A binder for this site on a VOC family protein from Flavobacteriia faces a mixed chemical problem. The target's strands display leucine and isoleucine side chains alongside charged ones, while its loops offer aromatic rings, polar side chains and backbone groups. Covering the greasy parts displaces water favorably, but any polar group buried along the way needs a new partner.

The target sequence is: MAHLPAWIEIPVTDLDRAENFYSSIMGIEFRRINLGNGLILSLFPTKPNEVGGALACLPSHYHPGETGPLVYLNTESVEACINLVEDAGGVVIVPLTQISEERGYMAVFRDSEGNRVGIMGSM

The starting binder, a nanobody of 118 residues, is: QVQLVESGGGLVRPGGSLRLSCAASGSGIRILVMGWYRQAPGKQRELVARIIQFGSTEYADSVKGRFTISRDNAKNAVYLQMNSLKPEDTAVYYCNAVIINRRLYEYWGQGTQVTVSS

Predicted starting complex, target first:
Amino acid sequence: MAHLPAWIEIPVTDLDRAENFYSSIMGIEFRRINLGNGLILSLFPTKPNEVGGALACLPSHYHPGETGPLVYLNTESVEACINLVEDAGGVVIVPLTQISEERGYMAVFRDSEGNRVGIMGSM
Amino acid sequence: QVQLVESGGGLVRPGGSLRLSCAASGSGIRILVMGWYRQAPGKQRELVARIIQFGSTEYADSVKGRFTISRDNAKNAVYLQMNSLKPEDTAVYYCNAVIINRRLYEYWGQGTQVTVSS
């Protein structure tokens, strides 16, 4: 069954800073691909049946910002993730919030690049 | 699945011109970059030219001023205009594309021979 989102890009201006931020709060490792002309993607580690995505760096075309679409990333523990955000260089916008017993928790932060990003998970 | 279909290679005298074409089959795909690489016998495959989705181009130093890459987004096609050809341009030319279709994939064409000889 296909998911409605097919691919997700989070714009960044400093790939090292952004990778460190997301690695610190989510415990993930990125794989970089240099596509030439200054376009570099850092791929989120996803399985073939998951929606893929990347941190996308090309200053002329990718502009971090605090408005626009809000993407919620899956995480095993929203609480563990959000508690690390400020030490990693982000800002907590919406603290740990229970959605429902069935749906679990969410939070929203501003990442190291200035994007507004959500997280969602059962814990 | 995506396939890259190349055409336009051949034999040409030094100073001549050729135009290579490559089309990507498929619908609903986003092509991040398309380009051309070449490989001469006994040598490593090397970048010739590539063009990203937004139109910016990159060329190998050895072809700057002589080769021009262009892209037709409606046809998912890339073209390489090769002018002022030299014997050292002789190689198999491969089309390359990096594509998003739920994930990031890299595709190569089968190659087309370009021979520059008297």
């Amino acid at each position: 069954m296909a998911h409605l989102p097919a691919w997700i890009e989070i714009p960044v201006t400093d790939l090292d800073r952004a990778e460190n931020f997301y690695s610190s709060i989510m415990g993930i490792e990125f794989r970089r691909i240099n596509l030439g002309n200054g376009l570099i993607l850092s791929l989120f580690p996803t399985k073939p049946n998951e929606v893929g995505g990347a941190l996308a760096c090309l200053p002329s075309h990718y502009h971090p910002g605090e408005t626009g679409p809000l993407v919620y990333l899956n995480t095993e523990s929203v609480e563990a993730c959000i508690n690390l955000v400020e030490d990693a260089g982000g800002v907590v916008i919406v603290p740990l919030t229970q959605i429902s017993e069935e749906r679990g928790y969410m939070a929203v932060f501003r990442d190291s690049e200035g994007n507004r990003v959500g997280i969602m998970g059962s814990m | 699945q995506v396939q890259l279909v190349e055409s336009g290679g051949g034999l040409v005298r030094p100073g001549g011109s050729l135009r290579l074409s490559c089309a990507a089959s498929g619908s609903g795909i986003r092509i991040l970059v398309m380009g051309w690489y070449r490989q001469a016998p006994g040598k490593q495959r090397e970048l010739v030219a590539r063009i990203i989705q937004f139109g910016s181009t990159e060329y190998a130093d050895s072809v700057k001023g002589r080769f021009t890459i262009s892209r037709d987004n409606a046809k998912n096609a890339v073209y390489l205009q090769m002018n002022s050809l030299k014997p050292e341009d002789t190689a198999v030319y491969y089309c390359n594309a990096v594509i998003i279709n739920r994930r990031l994939y890299e595709y190569w064409g089968q190659g087309t021979q370009v021979t520059v000889s008297s």

All structures and outcomes here are computed rather than measured, with each change judged from a predicted interface. Numbering runs sequentially along each chain and follows no antibody scheme.

The nanobody begins with all three binding loops engaged. In CDR1, Arg30 forms a salt bridge with target Glu9 and a hydrogen bond with target Tyr62, while Leu32 and Val33 rest on target Leu35. In CDR2, Ile52 meets target Leu39, Phe54 lies against target Leu58, His61 and Tyr62, and Ser56 contacts target Asn37. In CDR3, Val98, Ile100, Arg102 and Leu104 touch target Leu35, Trp7, Ala2 and Ile33, respectively, and Arg103 hydrogen bonds to target Thr46 and Lys47. This sequence is the first running best.

## Design 1: CDR2 and CDR3

With Phe54Tyr/Thr57Gln/Arg102Ile/Leu104Val, the binder is predicted to bind the target less readily. Tyrosine adds a hydroxyl to the ring beside target Leu58, His61 and Tyr62, and valine shortens the side chain on target Ile33. The other replacements alter residues near target Asn37 and Ala2. No reliable pose emerges, so the new contacts are unknown, and the starting sequence stays.

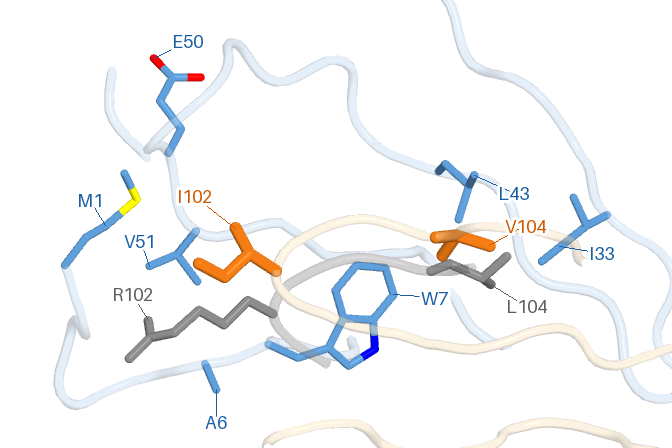
Arg102Ile and Leu104Val near target Trp7, Ile33 and Leu43, with old side chains gray, new ones orange and target residues blue. The close-ups each come from a single predicted structure, whose polar contacts are dashed; the text follows the consensus of the predictions, so the two can differ.

## Design 2: positions 52, 103 and 104

The complex with the binder bearing Ile52Val/Arg103Ile/Leu104Tyr is predicted to be looser than with the running best. Isoleucine cannot reproduce arginine's side-chain hydrogen bonds to target Thr46 and Lys47. Meanwhile, the side chain on target Leu39 shrinks and the one on Ile33 grows. Any of these could matter, as the binder's placement is uncertain.

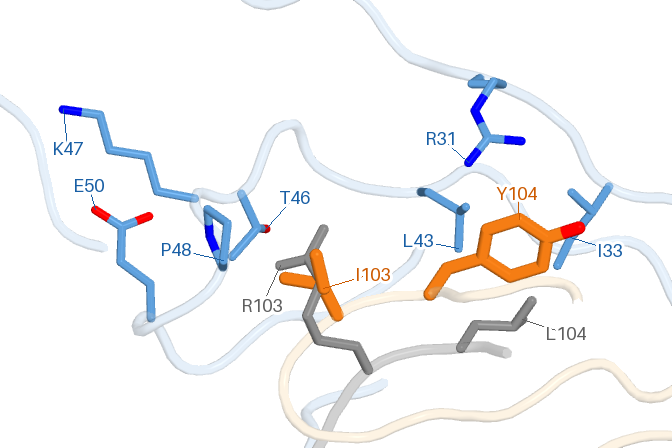
Arg103Ile and Leu104Tyr with target Ile33, Leu43, Thr46 and Lys47.

## Design 3: positions 33, 103 and 104

Val33Ile/Arg103Lys/Leu104Asp yields a binder expected to grip the target less firmly than the running best. Isoleucine adds bulk beside target Leu35, lysine keeps arginine's charge but loses its broad hydrogen-bonding head, and aspartate puts a charge where leucine covers target Ile33. Without a dependable structure, the cause remains open.

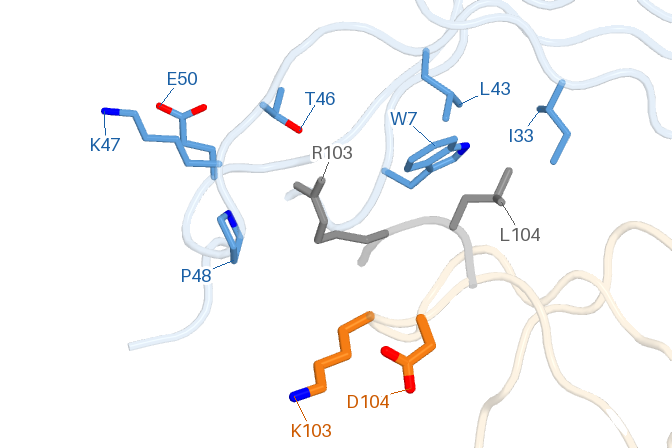
Arg103Lys and Leu104Asp laid onto the earlier design's pose, with target Ile33, Leu43, Thr46 and Lys47.

## Design 4: position 104

Once Leu104Glu is made, the binder is predicted to grip the target more loosely than the running best does. Here the effect belongs to a single replacement. Although the glutamate cannot be placed with confidence, a reasonable inference is that target Ile33 suits a nonpolar neighbor: a carboxylate is costly to remove from water, and a hydrocarbon offers it nothing in return.

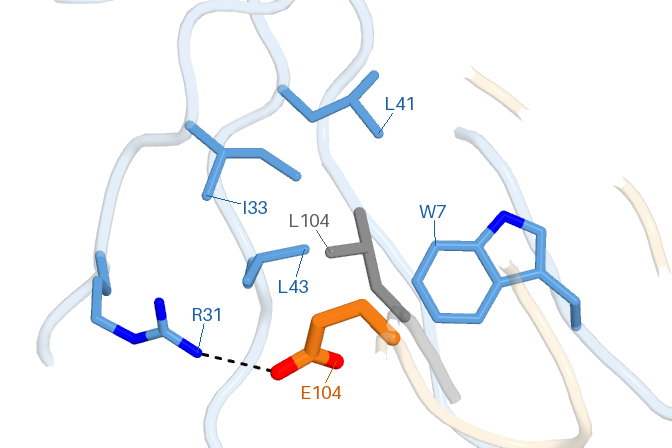
Leu104Glu with target Trp7, Arg31, Ile33, Leu41 and Leu43.

## Design 5: positions 32, 33 and 103

Carrying Leu32Thr/Val33Ile/Arg103Pro, the binder is expected to bind less readily. Both CDR1 replacements reshape the surface that covers target Leu35. Proline removes the donor groups directed at target Thr46 and Lys47 and constrains the CDR3 backbone. The modelled complex is too uncertain to separate these effects.

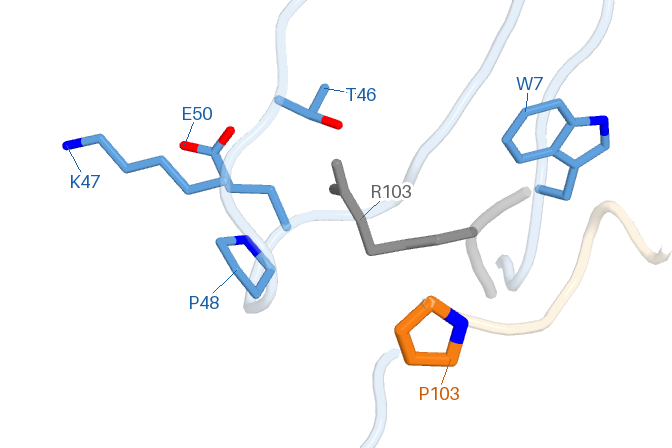
Arg103Pro laid onto the earlier design's pose, with target Thr46, Lys47 and Glu50.

## Design 6: all three loops

The complex formed with Val33Ser/Ile52Arg/Ile100Val/Arg102Lys is computed to be looser than with the running best. Serine and arginine bring polarity to positions facing target Leu35 and Leu39, plausibly a poor match. The replacements near target Trp7 and Ala2 are milder, but no trustworthy pose is available to clear them.

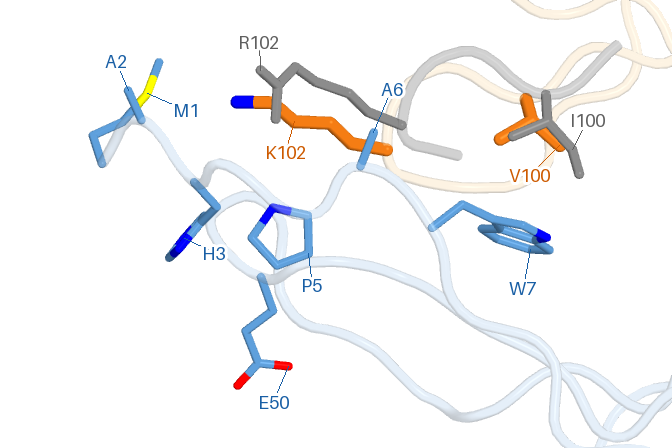
Arg102Lys and Ile100Val with target Ala2, Ala6 and Trp7.

## Design 7: positions 30, 100 and 102

Arg30Tyr/Ile100Phe/Arg102Gly yields a binder predicted to hold the target less firmly than the running best. Neutral tyrosine cannot keep the salt bridge to target Glu9. Phenylalanine needs more room beside target Trp7, and glycine makes CDR3 more flexible. Losing the charge pair is a plausible cause, though it is not isolated and the new geometry is unresolved.

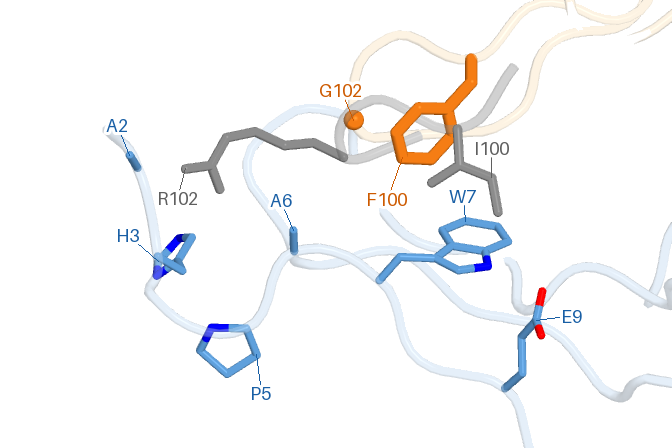
Arg102Gly and Ile100Phe with target Ala2, Trp7 and Glu9.

## Design 8: CDR1 and CDR2

Once Arg30Lys/Phe54Leu/Glu58Phe is made, the modelled grip is looser than that of the running best. Lysine could still pair with target Glu9, but may not also reach Tyr62. Leucine gives up the flat ring against target Leu58, His61 and Tyr62, while binder position 58, which only grazes target Gly36 and Asn37, gains one. No convincing pose shows which matters.

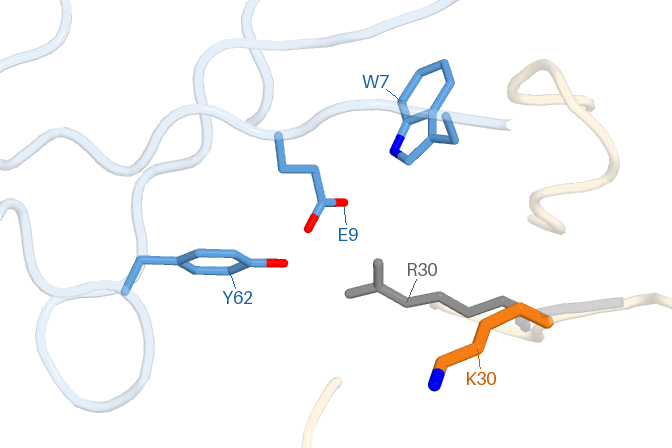
Arg30Lys laid onto the earlier design's pose, with target Trp7, Glu9 and Tyr62.

## Design 9: positions 54, 100 and 102

With Phe54His/Ile100Ala/Arg102Lys, the binder is predicted to bind less readily. Histidine is a more polar partner for target Leu58 and Tyr62, alanine has little surface to offer target Trp7, and lysine keeps the charge near target Ala2. Reduced nonpolar contact is a possible explanation, but the placement is unreliable. The starting sequence remains the running best.

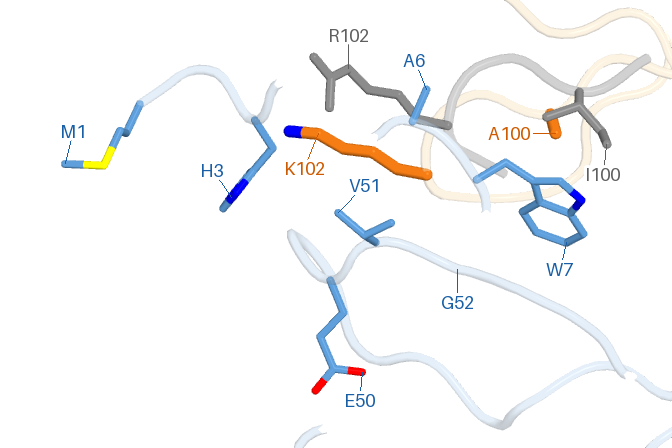
Arg102Lys and Ile100Ala with target His3, Ala6, Trp7 and Glu50.

## Design 10: position 56

The complex with the binder bearing Ser56Gly is predicted to be tighter than with the running best. Serine sits against target Asn37 and makes a backbone hydrogen bond to it, whereas glycine only brushes it. These contacts do not explain the gain. Glycine tolerates unusual backbone angles and may let the CDR2 turn relax. Ser56Gly is carried forward.

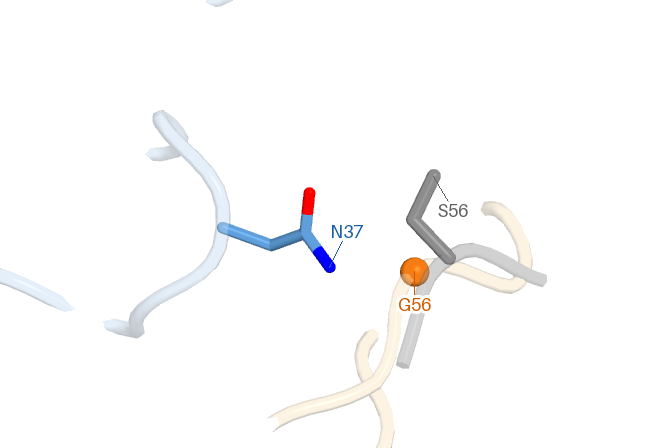
Ser56Gly beside target Asn37.

## Design 11: position 52 and CDR3

Ile52Asp/Arg102Trp/Arg103Ser/Leu104Pro yields a binder expected to grip far less firmly than the running best. In that running best, Ile52 touches target Asn37 and Leu39, Arg102 hydrogen bonds to the backbone of target His3, Arg103 bonds to target Thr46, Lys47 and Glu50, and Leu104 rests on target Leu43. Every replacement sharply changes charge or shape, and no credible pose results. None is kept.

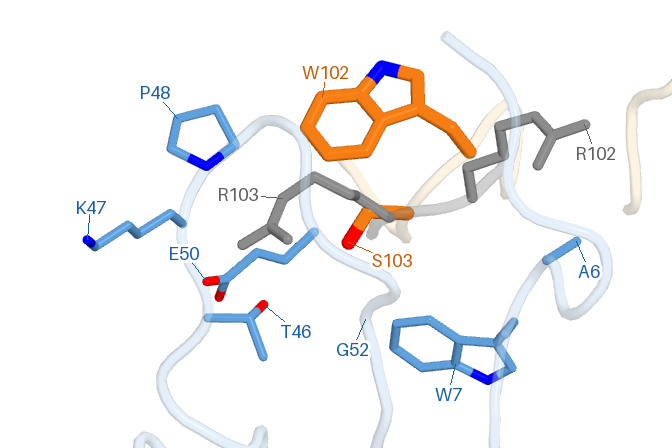
Arg102Trp and Arg103Ser laid onto the earlier design's pose, with target Trp7, Thr46, Lys47 and Glu50.

## Design 12: positions 50, 56, 100 and 103

Once Arg50Ser/Gly56Gln/Ile100Trp/Arg103Trp is made, the binder is predicted to grip far more loosely than the running best does. Bulky tryptophans replace the isoleucine on target Trp7 and the arginine bonded to the target's Thr46 loop. The binder also loses its new glycine and the arginine skimming target Asn34 to Gly36. Crowding and lost hydrogen bonds are plausible, but the arrangement is undetermined.

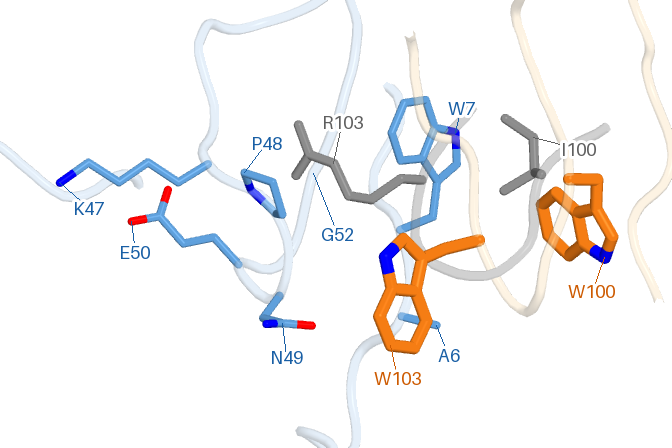
Arg103Trp and Ile100Trp with target Trp7, Lys47 and Glu50.

## Design 13: positions 53, 98 and 103

Given Gln53Glu/Val98Tyr/Arg103Gln, the binder is expected to bind more readily. Tyr98 keeps valine's contact with target Leu35 and extends to Ile33. Gln103 still hydrogen bonds to target Thr46 and the backbone of Lys47 and Glu50, so a neutral amide can serve this loop. Binder position 53 has no persistent contact before or after.

Elsewhere, binder Arg102 gains a backbone-to-backbone hydrogen bond with target Gly52, and binder Leu104 reaches target Trp7. Broader nonpolar coverage may explain the gain, though no replacement is isolated. All three are carried forward.

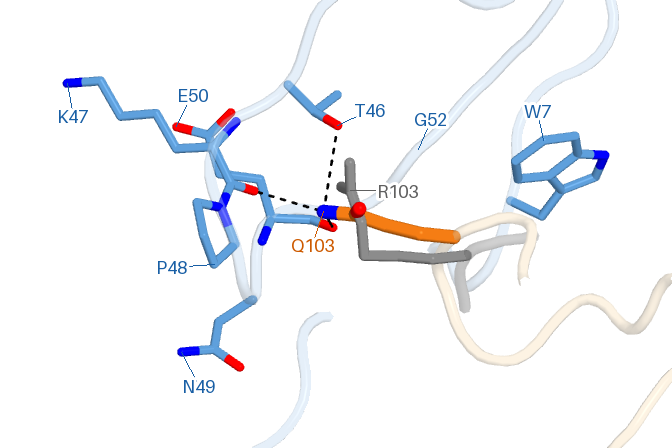
Arg103Gln with target Thr46, Lys47 and Glu50.

## Design 14: position 52

The complex formed with Ile52Thr is predicted to be about as tight as with the running best. Threonine retains the contact with target Leu39 but loses Asn37, and binder Phe54 now also touches Leu39. The similar branching of threonine and isoleucine, with help from that ring, may preserve the fit. The running best is unchanged.

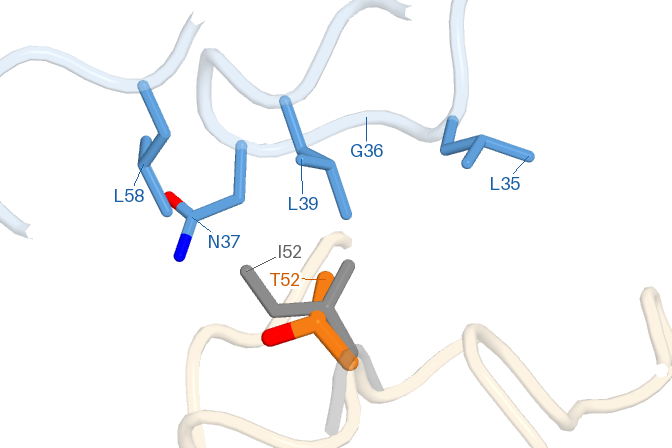
Ile52Thr with target Leu35, Asn37 and Leu39.

## Design 15: position 33

Val33Ala yields a binder computed to grip about as firmly as the running best. Alanine still touches target Leu35. Binder Ile52 now meets that leucine too, and binder Arg50 hydrogen bonds to its backbone, perhaps offsetting the lost bulk. The replacement is not adopted here.

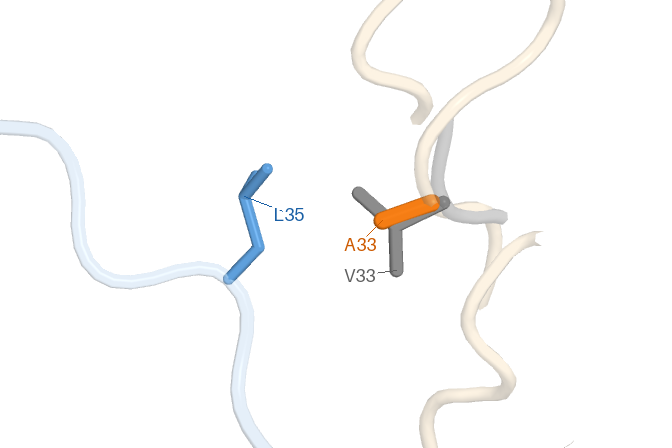
Val33Ala beside target Leu35.

## Design 16: positions 30, 54, 56 and 104

Once Arg30Lys/Phe54Tyr/Gly56Val/Leu104Phe is made, the predicted grip is far looser than that of the running best. The replacements alter the salt bridge partner of target Glu9, the ring against target Leu58, His61 and Tyr62, and the leucine on target Trp7 and Leu43. Valine may also strain the turn that glycine occupies. With no secure pose, the loss cannot be apportioned.

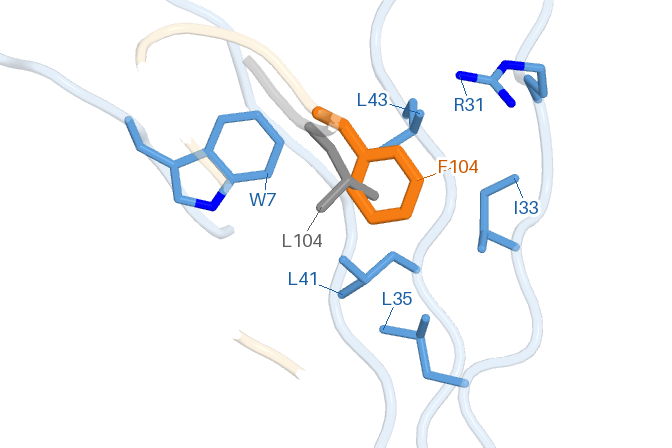
Leu104Phe with target Trp7, Ile33 and Leu43.

## Design 17: positions 33, 52, 58 and 102

With Val33Ala/Ile52Thr/Glu58Asp/Arg102Pro, the binder is predicted to bind more readily. Where binder Glu58 hardly meets target Gly36 and Asn37, the shorter aspartate settles against both and hydrogen bonds to the Asn37 backbone. Ala33 and Thr52 keep their contacts with target Leu35 and Leu39. Pro102 loses the backbone bond to target Gly52 and only skims Ala6 and Trp7.

Nearby, binder Arg50 bonds to the backbone of target Leu35, Phe54 reaches target Leu39, and the backbone of Thr57 bonds to target Asn37. Val33Ala and Ile52Thr are each about neutral alone, so the gain presumably comes from the other replacements or from the combination. All four are kept.

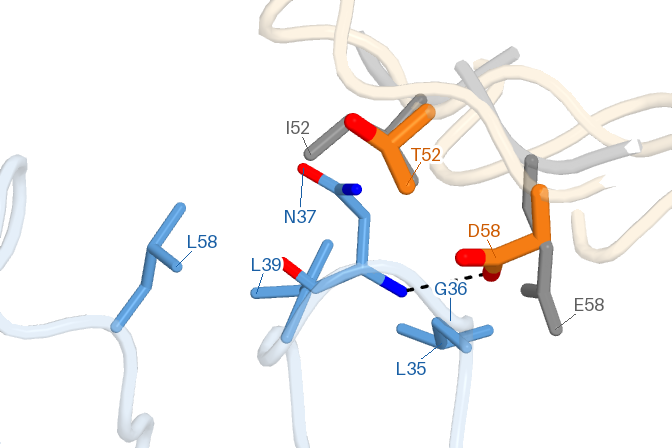
Ile52Thr and Glu58Asp with target Gly36, Asn37 and Leu39.

## The resulting interface

Design 17 is the overall best, carrying Val33Ala/Ile52Thr/Gln53Glu/Ser56Gly/Glu58Asp/Val98Tyr/Arg102Pro/Arg103Gln. It is predicted to bind far better than the starting nanobody, with moderate confidence in the modelled interface.

Its sequence is: QVQLVESGGGLVRPGGSLRLSCAASGSGIRILAMGWYRQAPGKQRELVARITEFGGTDYADSVKGRFTISRDNAKNAVYLQMNSLKPEDTAVYYCNAYIINPQLYEYWGQGTQVTVSS

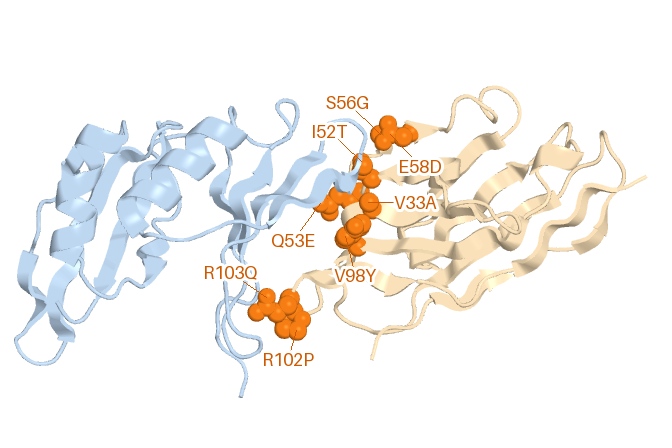
The whole final complex, with the target pale blue, the binder pale orange and side chains that differ from the start as orange spheres.

The predictions favor a fitted, largely nonpolar cover for the target's hydrophobic residues. Binder Leu32, Ala33 and Tyr98 surround target Leu35, with the tyrosine extending to Ile33. Binder Phe54 spans target Leu39, Leu58, His61 and Tyr62. Binder Ile100 rests on target Trp7, and Leu104 on target Trp7, Ile33 and Leu43. Binder positions 33 and 52 tolerate smaller side chains, taking alanine and threonine with little predicted change.

Around this core, the favored binder has Arg30 paired with target Glu9, Arg50 bonded to the backbone of target Leu35, Thr57 and Asp58 at target Asn37, and glycine at position 56. A long hydrogen bond donor at binder position 103 serves the target's Thr46 loop, and neither it nor position 102 needs a positive charge.

The clearest thing to avoid is a negative charge at binder position 104, where every design that replaces leucine fares worse. Designs that put a charge at binder position 52 or replace Arg30, Phe54 or Ile100 also lose, though always alongside other replacements. With that caution, the predictions favor keeping those anchors and refining the fit around them.